The target is a HEAT repeat domain-containing protein from Hymenobacter.

Target sequence: MPNASSSLESLRNQALGPDPEAAYEAFEALTAIGTEEVVQFYLYLLETAERGWRNRAAMGLAYLGDERAVTPLLRAIQRPETRGSNGTMVYALTQFDCRHLLKELFQIVFQQGYEAQLMALMAIEAQDFEYSLEDVAIIQQQWGVTQLAPSTSLLELGLENIGELVEEL

Starting binder sequence: MTDEEILKEFRKLVKDAAKAIKKKDFKPVERLRNFLEENNGEEVLKDSPDLKDFVEGLYMFARRL

In silico complex, binder last:
């Protein structure tokens, strides 16, 4: 039986390796181990350019439930280079306590691509939030601007449904 | 089914599967997998690599976690 350090290093190398099935299996195994070293590895991967690594790390962090993931996930979602490829990270974010993130979730609905918009909208519909009157004013202003030139993906999600959610605030 | 109709149904199945994972109900993930197999899923997902990663993540939850 290999020691934990040797086994962990081997799994990390496999996770970052060229074989997609082996990489996927390594992420499953690392997530099951779920130690501090695995959490730190996943947090590191969120900062990388590799979409697959970011997304698998994000799902692993959501499973592990370490709240330290919230800020790094938001930061990774908001980076320009992840635009159009950040829906999985939005899903992962919404598995954490998002009570104070309503403004950020609406900004995703207004500004990101379809997959991110879908994940954020599902969270807005399913959860309860704490927000200020100032948050409401910002959301309503951004919604007003968004309605002037809605993206194709936003039209598919349904402007009427989104407007109802904004008006209920 | 047209390509447009396939994408609409796929997105609905993704939404259902994502909701069901929290309830530990993996039947919607199986329906999504079957739909992709029946409807040339690699072609459907070729322009949506992030969604492909998400679907694989859902499979991870369904299999082991």
């Amino acid at each position: 039986m290999p020691n934990a350090s040797s086994s962990l290093e081997s799994l990390r190398n496999q996770a970052l390796g060229p074989d997609p099935e082996a990489a996927y299996e390594a992420f499953e195994a690392l997530t099951a181990i779920g130690t501090e070293e695995v959490v730190q590895f996943y947090l590191y991967l969120l900062e990388t350019a590799e979409r697959g690594w970011r997304n698998r790390a994000a799902m692993g962090l959501a499973y592990l439930g370490d709240e330290r993931a919230v800020t790094p996930l938001l930061r990774a979602i908001q980076r320009p280079e992840t635009r159009g490829s950040n829906g999985t990270m939005v899903y992962a974010l919404t598995q954490f306590d998002c009570r104070h993130l309503l403004k950020e979730l609406f900004q995703i609905v207004f500004q990101q691509g379809y997959e991110a918009q879908l994940m954020a909208l599902m969270a807005i519909e399913a959860q309860d939030f704490e927000y200020s009157l100032e948050d409401v004013a910002i959301i309503q202003q951004q919604w007003g601007v968004t309605q002037l030139a809605p993206s194709t993906s936003l039209l598919e999600l349904g402007l009427e449904n989104i407007g109802e959610l904004v008006e209920e605030l | 089914m047209t390509d447009e109709e396939i994408l609409k149904e796929f997105r609905k199945l993704v939404k259902d599967a994502a909701k069901a994972i929290k309830k530990k109900d993996f039947k919607p993930v199986e329906r999504l997998r079957n739909f992709l197999e029946e409807n040339n899923g690699e072609e459907v997902l070729k322009d949506s690599p992030d969604l492909k990663d998400f679907v694989e993540g859902l499979y991870m939850f369904a299999r082991r976690l």

All structures and outcomes described here are computed from a structural model, so they are plausible predictions that no measurement has confirmed.

The first variant, Leu65Phe, leaves computed binding about where it was. Leu65, the binder's last residue, rests against the target's Tyr63, whereas phenylalanine finds no lasting partner. Elsewhere, binder Ile21 meets target Tyr91. The terminal contact may be worth little, or the new one may offset its loss. The starting design remains the baseline.

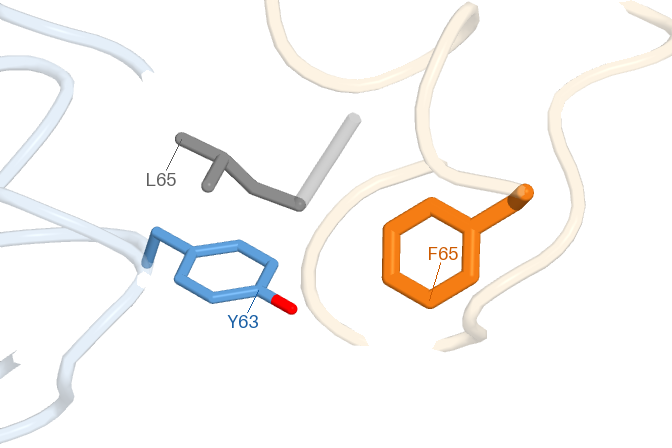
Leu65Phe beside target Tyr63, with the old binder laid onto the new pose, the old side chain in gray, the new one in orange and the target residue in blue. Only one of the repeated predictions is pictured each time, with dashes for its possible hydrogen bonds; some don't hold up in repeat predictions, and the text doesn't count them.

Arg64Met, in the binder's helix 4, brings a predicted gain. Arginine only grazes the target's Glu28, while methionine settles against Glu28, Thr31, Ala32 and Tyr63. Binder Asp53 also gains a salt bridge to target Arg56, and binder Phe61 reaches target Ala62. A flexible, nonpolar side chain probably suits the methyl groups and aromatic ring of this patch better than a charged one does. This variant becomes the baseline.

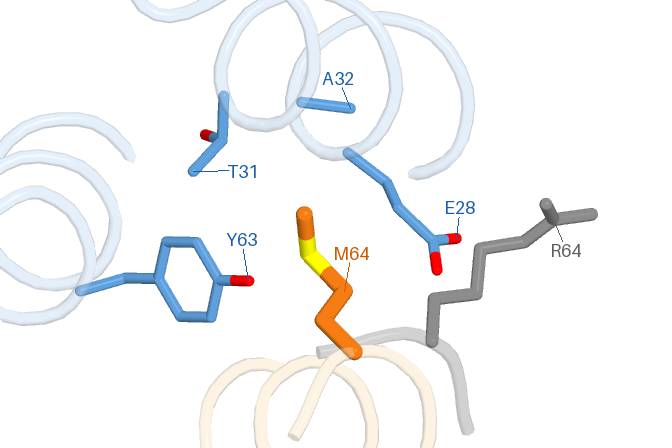
Arg64Met with target Glu28, Thr31, Ala32 and Tyr63.

With Asp50Gly, also in helix 4, computed binding is essentially unchanged. The aspartate lies against the target's Ser85 and hydrogen-bonds to Asn55, Thr88 and the backbone of Gly87; glycine merely brushes Gly84 and Glu115. Binder Asp53 loses polar links as well, while binder Met60 picks up target Tyr24 and Phe27. The hydrogen bonds may add little on balance, as often happens when polar groups must shed water to form them. The baseline keeps Asp50.

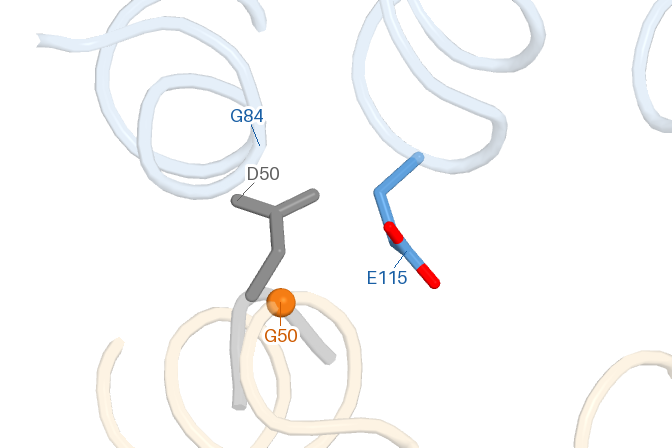
Asp50Gly near target Gly84 and Glu115, with the old binder laid onto the new pose.

Ala18Trp, in helix 1, sends computed binding down. Alanine sits against the target's Tyr91 and hydrogen-bonds to it through the binder backbone. Tryptophan spreads over target Tyr91, Thr94, Met122, Ala123 and Ala126 and bonds to Thr94, but the backbone bond disappears, as does the salt bridge from binder Asp53 to target Arg56. The large ring may disturb how the helix seats even while touching more surface. The swap is dropped.

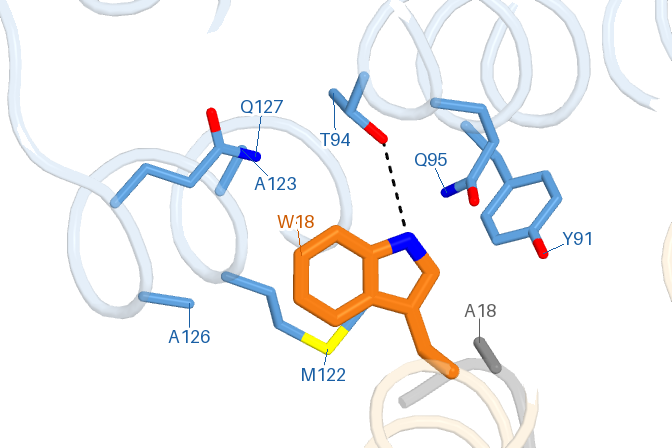
Ala18Trp among target residues including Tyr91, Thr94, Met122, Ala123 and Ala126.

Met60Asp produces a large predicted loss. From helix 4, methionine lies against the target's Glu28 and Met59, whereas aspartate touches only Tyr24. Binder Asp50 also loses its hydrogen bonds to target Thr88, and binder Asp53 its bridge to target Arg56. The likely cost is that a short, charged group gives up nonpolar packing and brings negative charge near the target's Glu28. Met60 stays.

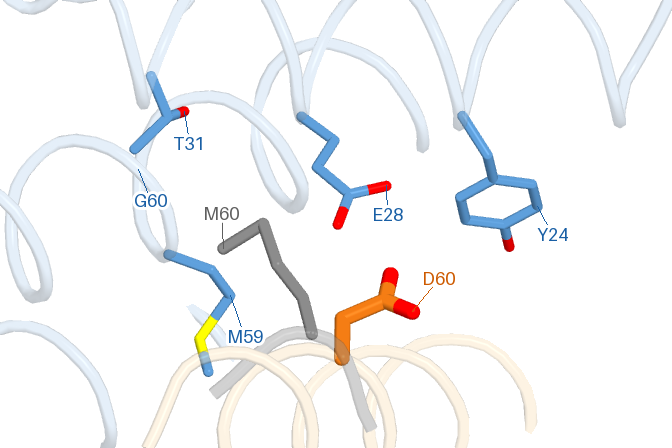
Met60Asp with target Tyr24, Glu28, Thr31, Met59 and Gly60.

Asp50Thr makes no appreciable difference to computed binding. Threonine keeps the contact with target Ser85 but none of the aspartate's hydrogen bonds. Binder Asp53 parts from target Asn55, while binder Met60 again gains target Tyr24 and Phe27. As with glycine, the polar network around position 50 appears replaceable, and the baseline stands.

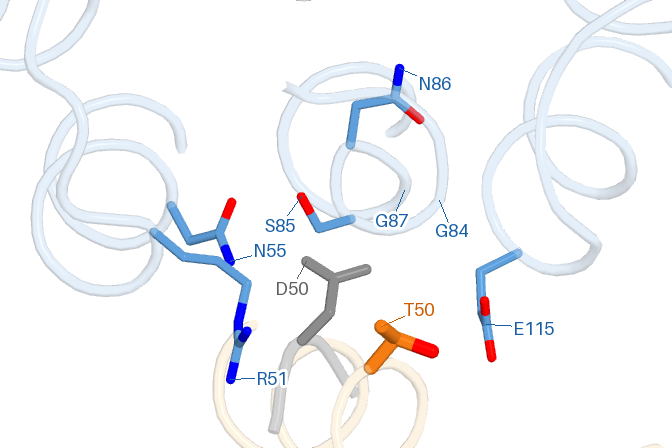
Asp50Thr with target Arg51, Asn55, Glu115 and the stretch from Gly84 to Gly87.

With Lys22Pro, in helix 1, computed binding goes up sharply. Lysine leans on the target's Gln95, and proline only skims Tyr91 and Gln95, so the local contacts do not explain the result. Farther away, binder Met60 gains target Tyr24 and Phe27, and binder Asp50 trades some hydrogen bonding for contact with target Gly84. Proline restricts the backbone and may alter the helix in a way that improves the overall fit. The swap is carried into the new baseline.

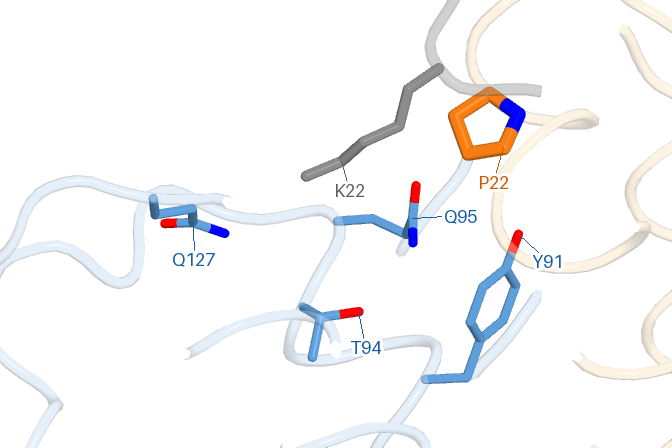
Lys22Pro near target Tyr91, Thr94, Gln95 and Gln127.

Phe54Leu, in helix 4, yields a predicted gain. Phenylalanine contacts the target's Gly87, Thr88, Tyr91 and Met119. Leucine retains Tyr91 and Met119, and the binder backbone at both 53 and 54 now hydrogen-bonds to target Thr88. In helix 1, Lys15 gains a salt bridge to target Glu125 and Ala18 reaches target Met122, although Arg11 loses its bridge to target Glu156. The smaller side chain plausibly lets both helices settle more snugly while preserving hydrophobic contact. Leu54 joins the baseline.

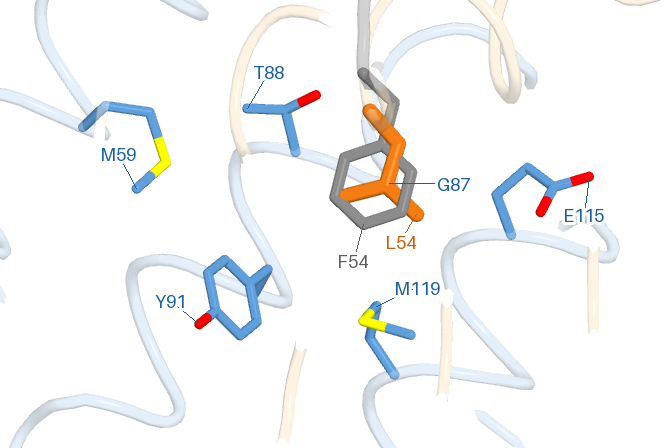
Phe54Leu with target Met59, Gly87, Thr88, Tyr91, Glu115 and Met119.

After Lys19Glu, computed binding holds steady. Either side chain extends from helix 1 to lie against the target's Met122, and binder Asp50 adds a hydrogen bond to the backbone of target Asn86. The contact at 19 probably relies on the methylene groups that both residues share, leaving the charge unimportant. The baseline retains lysine.

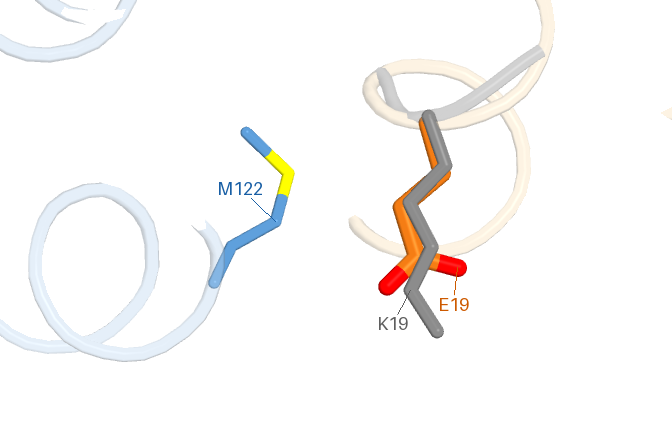
Lys19Glu beside target Met122.

Lys15Glu, one helical turn earlier, gives neither a predicted gain nor a loss. Both residues touch the target's Leu118, but lysine's salt bridge to target Glu125 gives way to a close pairing of negative charges. Binder Asp50 again bonds to the backbone of target Asn86. The bridge seems to contribute little, perhaps because water screens these charges. The swap is not kept.

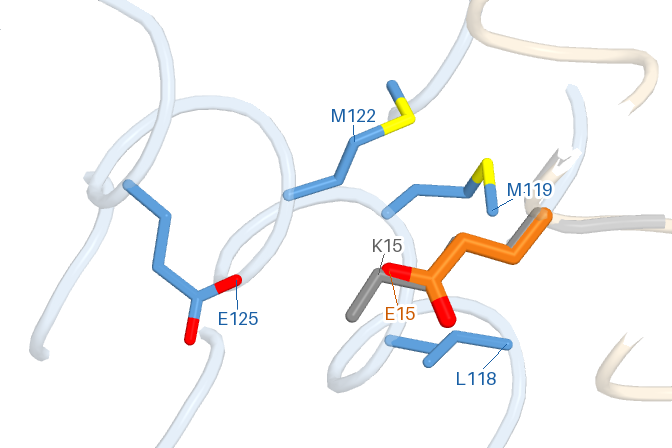
Lys15Glu with target Leu118, Met119, Met122 and Glu125.

Arg11Glu, another turn back along helix 1, lowers computed binding. Arginine rests on the target's Tyr114 and forms a salt bridge with Glu115. Glutamate still touches Tyr114, hydrogen-bonds to it and reaches Leu118, but the bridge is gone. Binder Asp50 now sits close to the like charge of target Glu115, and binder Lys15 loses its own bridge. A reasonable inference is that Arg11 offsets negative charge where acidic groups from both proteins meet. It remains in the baseline.

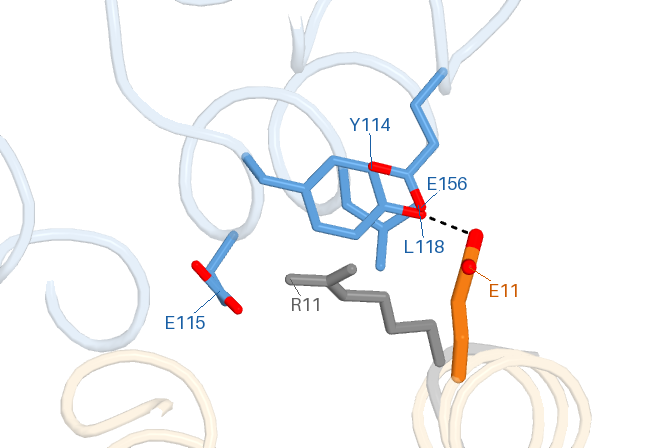
Arg11Glu with target Tyr114, Glu115, Leu118 and Glu156.

Ala18Met results in a predicted loss. Methionine has the same target partners as alanine, Tyr91, Met119 and Met122, and keeps the backbone hydrogen bond to Tyr91. The differences lie elsewhere: binder Arg11 and Lys15 lose their salt bridges, while binder Asp50 regains hydrogen bonds to target Asn55 and Thr88. As with tryptophan, extra bulk here seems to shift the binder at the expense of other contacts. Alanine is retained.

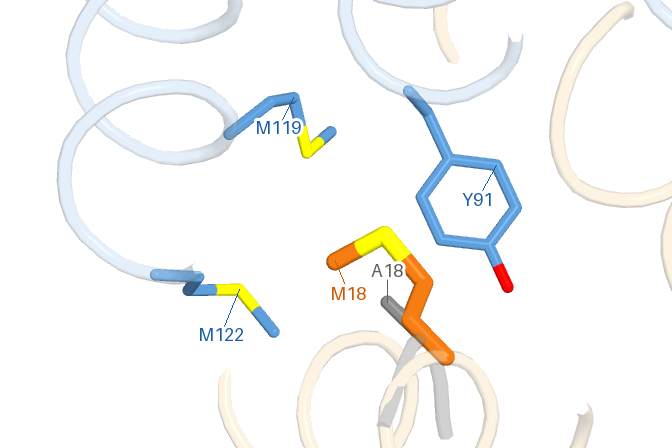
Ala18Met against target Tyr91, Met119 and Met122.

With Phe61Val, in helix 4, computed binding goes down. The phenyl ring spans the target's Met59, Ala62, Tyr63, Tyr91 and Gln95, of which valine reaches only Met59. The binder's neighboring Met60 and Arg63 lose packing too. Hydrophobic character alone appears insufficient at a site broad enough for an aromatic ring, and the baseline keeps Phe61.

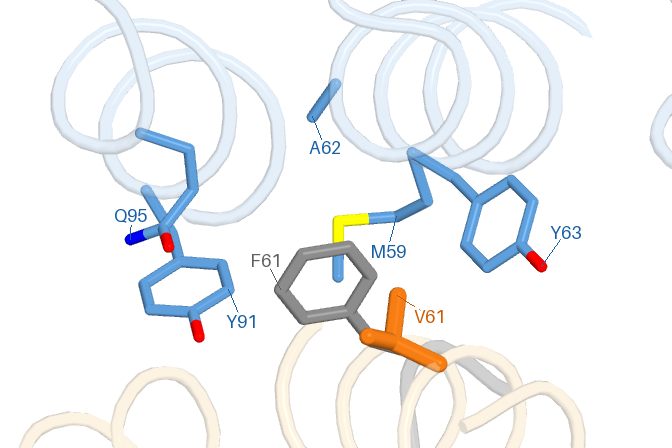
Phe61Val among target Met59, Ala62, Tyr63, Tyr91 and Gln95.

Asp50Tyr leads to a predicted loss. In this baseline, aspartate touches the target's Gly84, Ser85 and Glu115 and hydrogen-bonds to the backbone of Gly87. Tyrosine lies against target Arg51, Gly84 and Ser85 without that bond. Binder Asp53 and Leu54 lose hydrogen bonds to target Asn55 and Thr88, respectively, and binder Arg11 switches from target Glu115 to Glu156. Since glycine and threonine are tolerated on an earlier baseline, the ring's bulk is a likelier cause than the missing carboxylate. The swap is set aside.

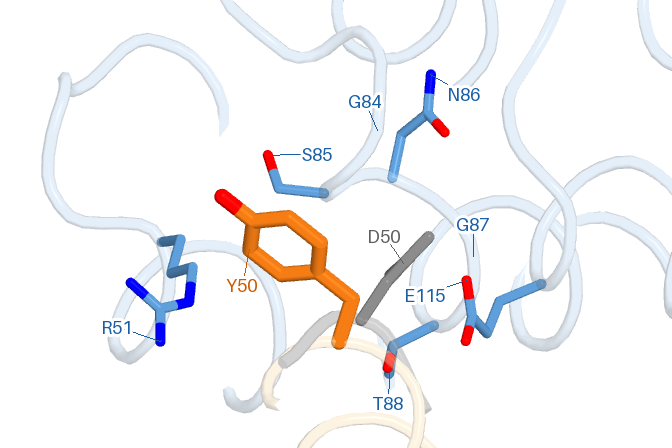
Asp50Tyr with target Arg51, Glu115 and the stretch from Gly84 to Thr88.

Ala18Gly leaves computed binding level. Glycine preserves the backbone hydrogen bond to target Tyr91 but gives up alanine's packing against Tyr91, Met119 and Met122, while binder Arg11 gains contact with target Leu118. Taken with the tryptophan and methionine variants, this suggests that staying small matters more at 18 than side-chain contact does. The baseline is unchanged.

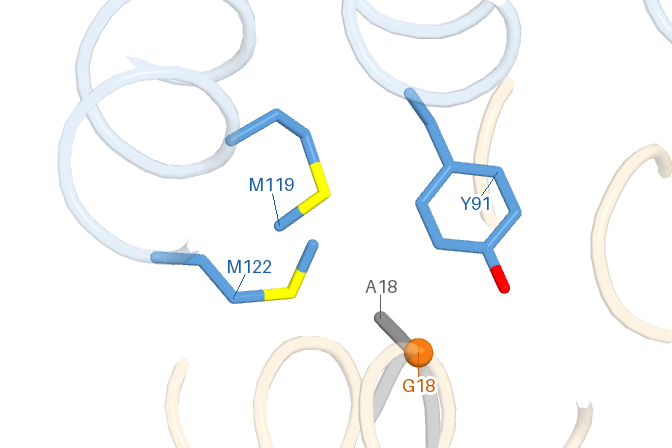
Ala18Gly with target Tyr91, Met119 and Met122.

Phe10Ala, in helix 1, raises computed binding. Neither residue makes a persistent contact with the target, and no contacts change elsewhere, so the interface offers no explanation. Removing the ring might affect how the binder's own helices fit together, though that is conjecture. This variant becomes the baseline.

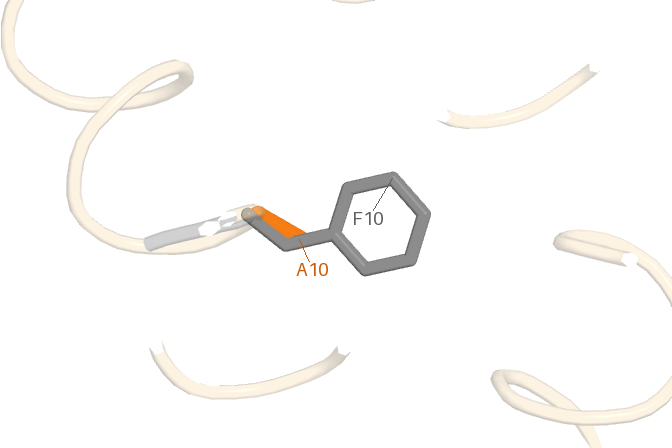
Phe10Ala, with no target residue close enough to be drawn.

Glu56Lys, in helix 4, has little effect on computed binding. Glutamate hydrogen-bonds to the target's Tyr24, while lysine lies against the same residue without a bond. Neither the bond nor the sign of the charge seems decisive, and glutamate stays in the baseline.

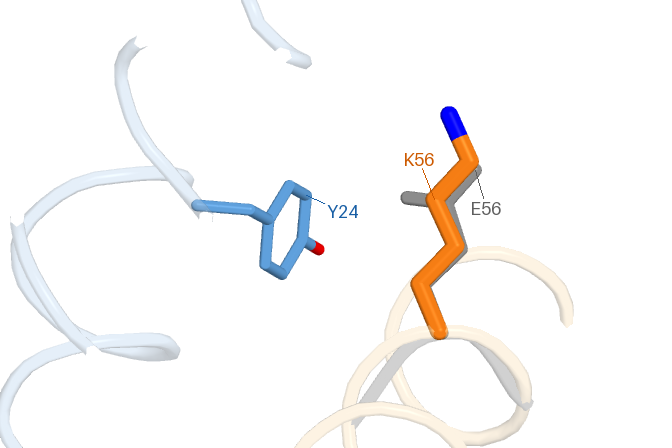
Glu56Lys beside target Tyr24.

With Glu56Leu, computed binding stays about the same. Leucine cannot form glutamate's hydrogen bond and makes only glancing contact with target Tyr24. Acidic, basic and nonpolar residues thus fare alike, which suggests that position 56 bears little of the interaction. The swap is not adopted.

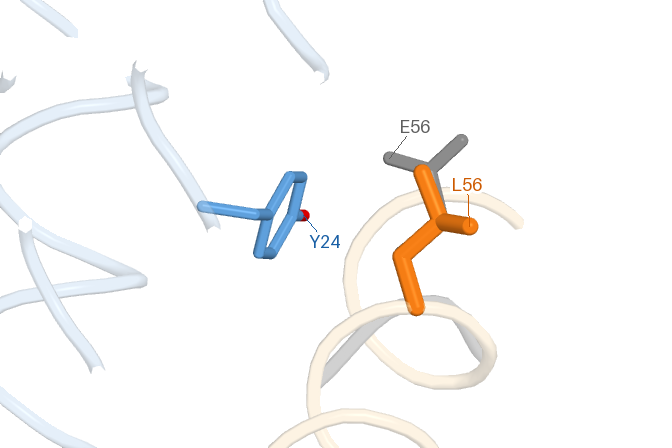
Glu56Leu beside target Tyr24.

The best design overall carries Phe10Ala + Lys22Pro + Phe54Leu + Arg64Met. It shows a large predicted gain over the starting binder, and its interface is modelled with confidence.

Final binder sequence: MTDEEILKEARKLVKDAAKAIPKKDFKPVERLRNFLEENNGEEVLKDSPDLKDLVEGLYMFARML

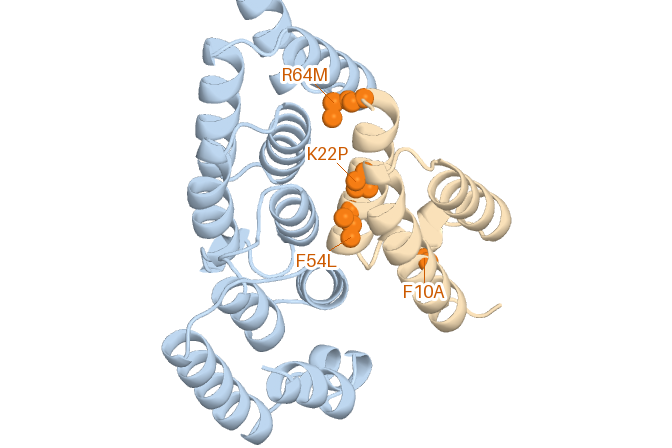
The whole final complex, with the target in pale blue, the binder in pale orange and the side chains that differ from the start as orange spheres.

Against this target, the predictions favor a binder whose helix 4 presents nonpolar side chains sized to their sites. Methionine at 60 covers the target's Tyr24, Phe27, Arg56 and Met59, phenylalanine at 61 spans the surface from Met59 and Tyr63 to Tyr91, and methionine at 64 fits between Glu28, Thr31 and Tyr63. At 54, leucine is preferred to phenylalanine against target Tyr91 and Met119.

In helix 1, the predictions favor arginine at 11, near target Glu115, and a small residue at 18, facing target Tyr91. They also favor proline at 22 and alanine at 10, possibly through effects on the binder's own shape that may not transfer to another scaffold. Binder positions 15, 19, 56 and 65 tolerate the swaps tried, and 50 accepts glycine or threonine in place of aspartate. The changes to avoid, by these predictions, are negative charge at 11 or 60, a short side chain in place of the ring at 61, and bulk at 18 or 50, even when the larger residue touches more of the target.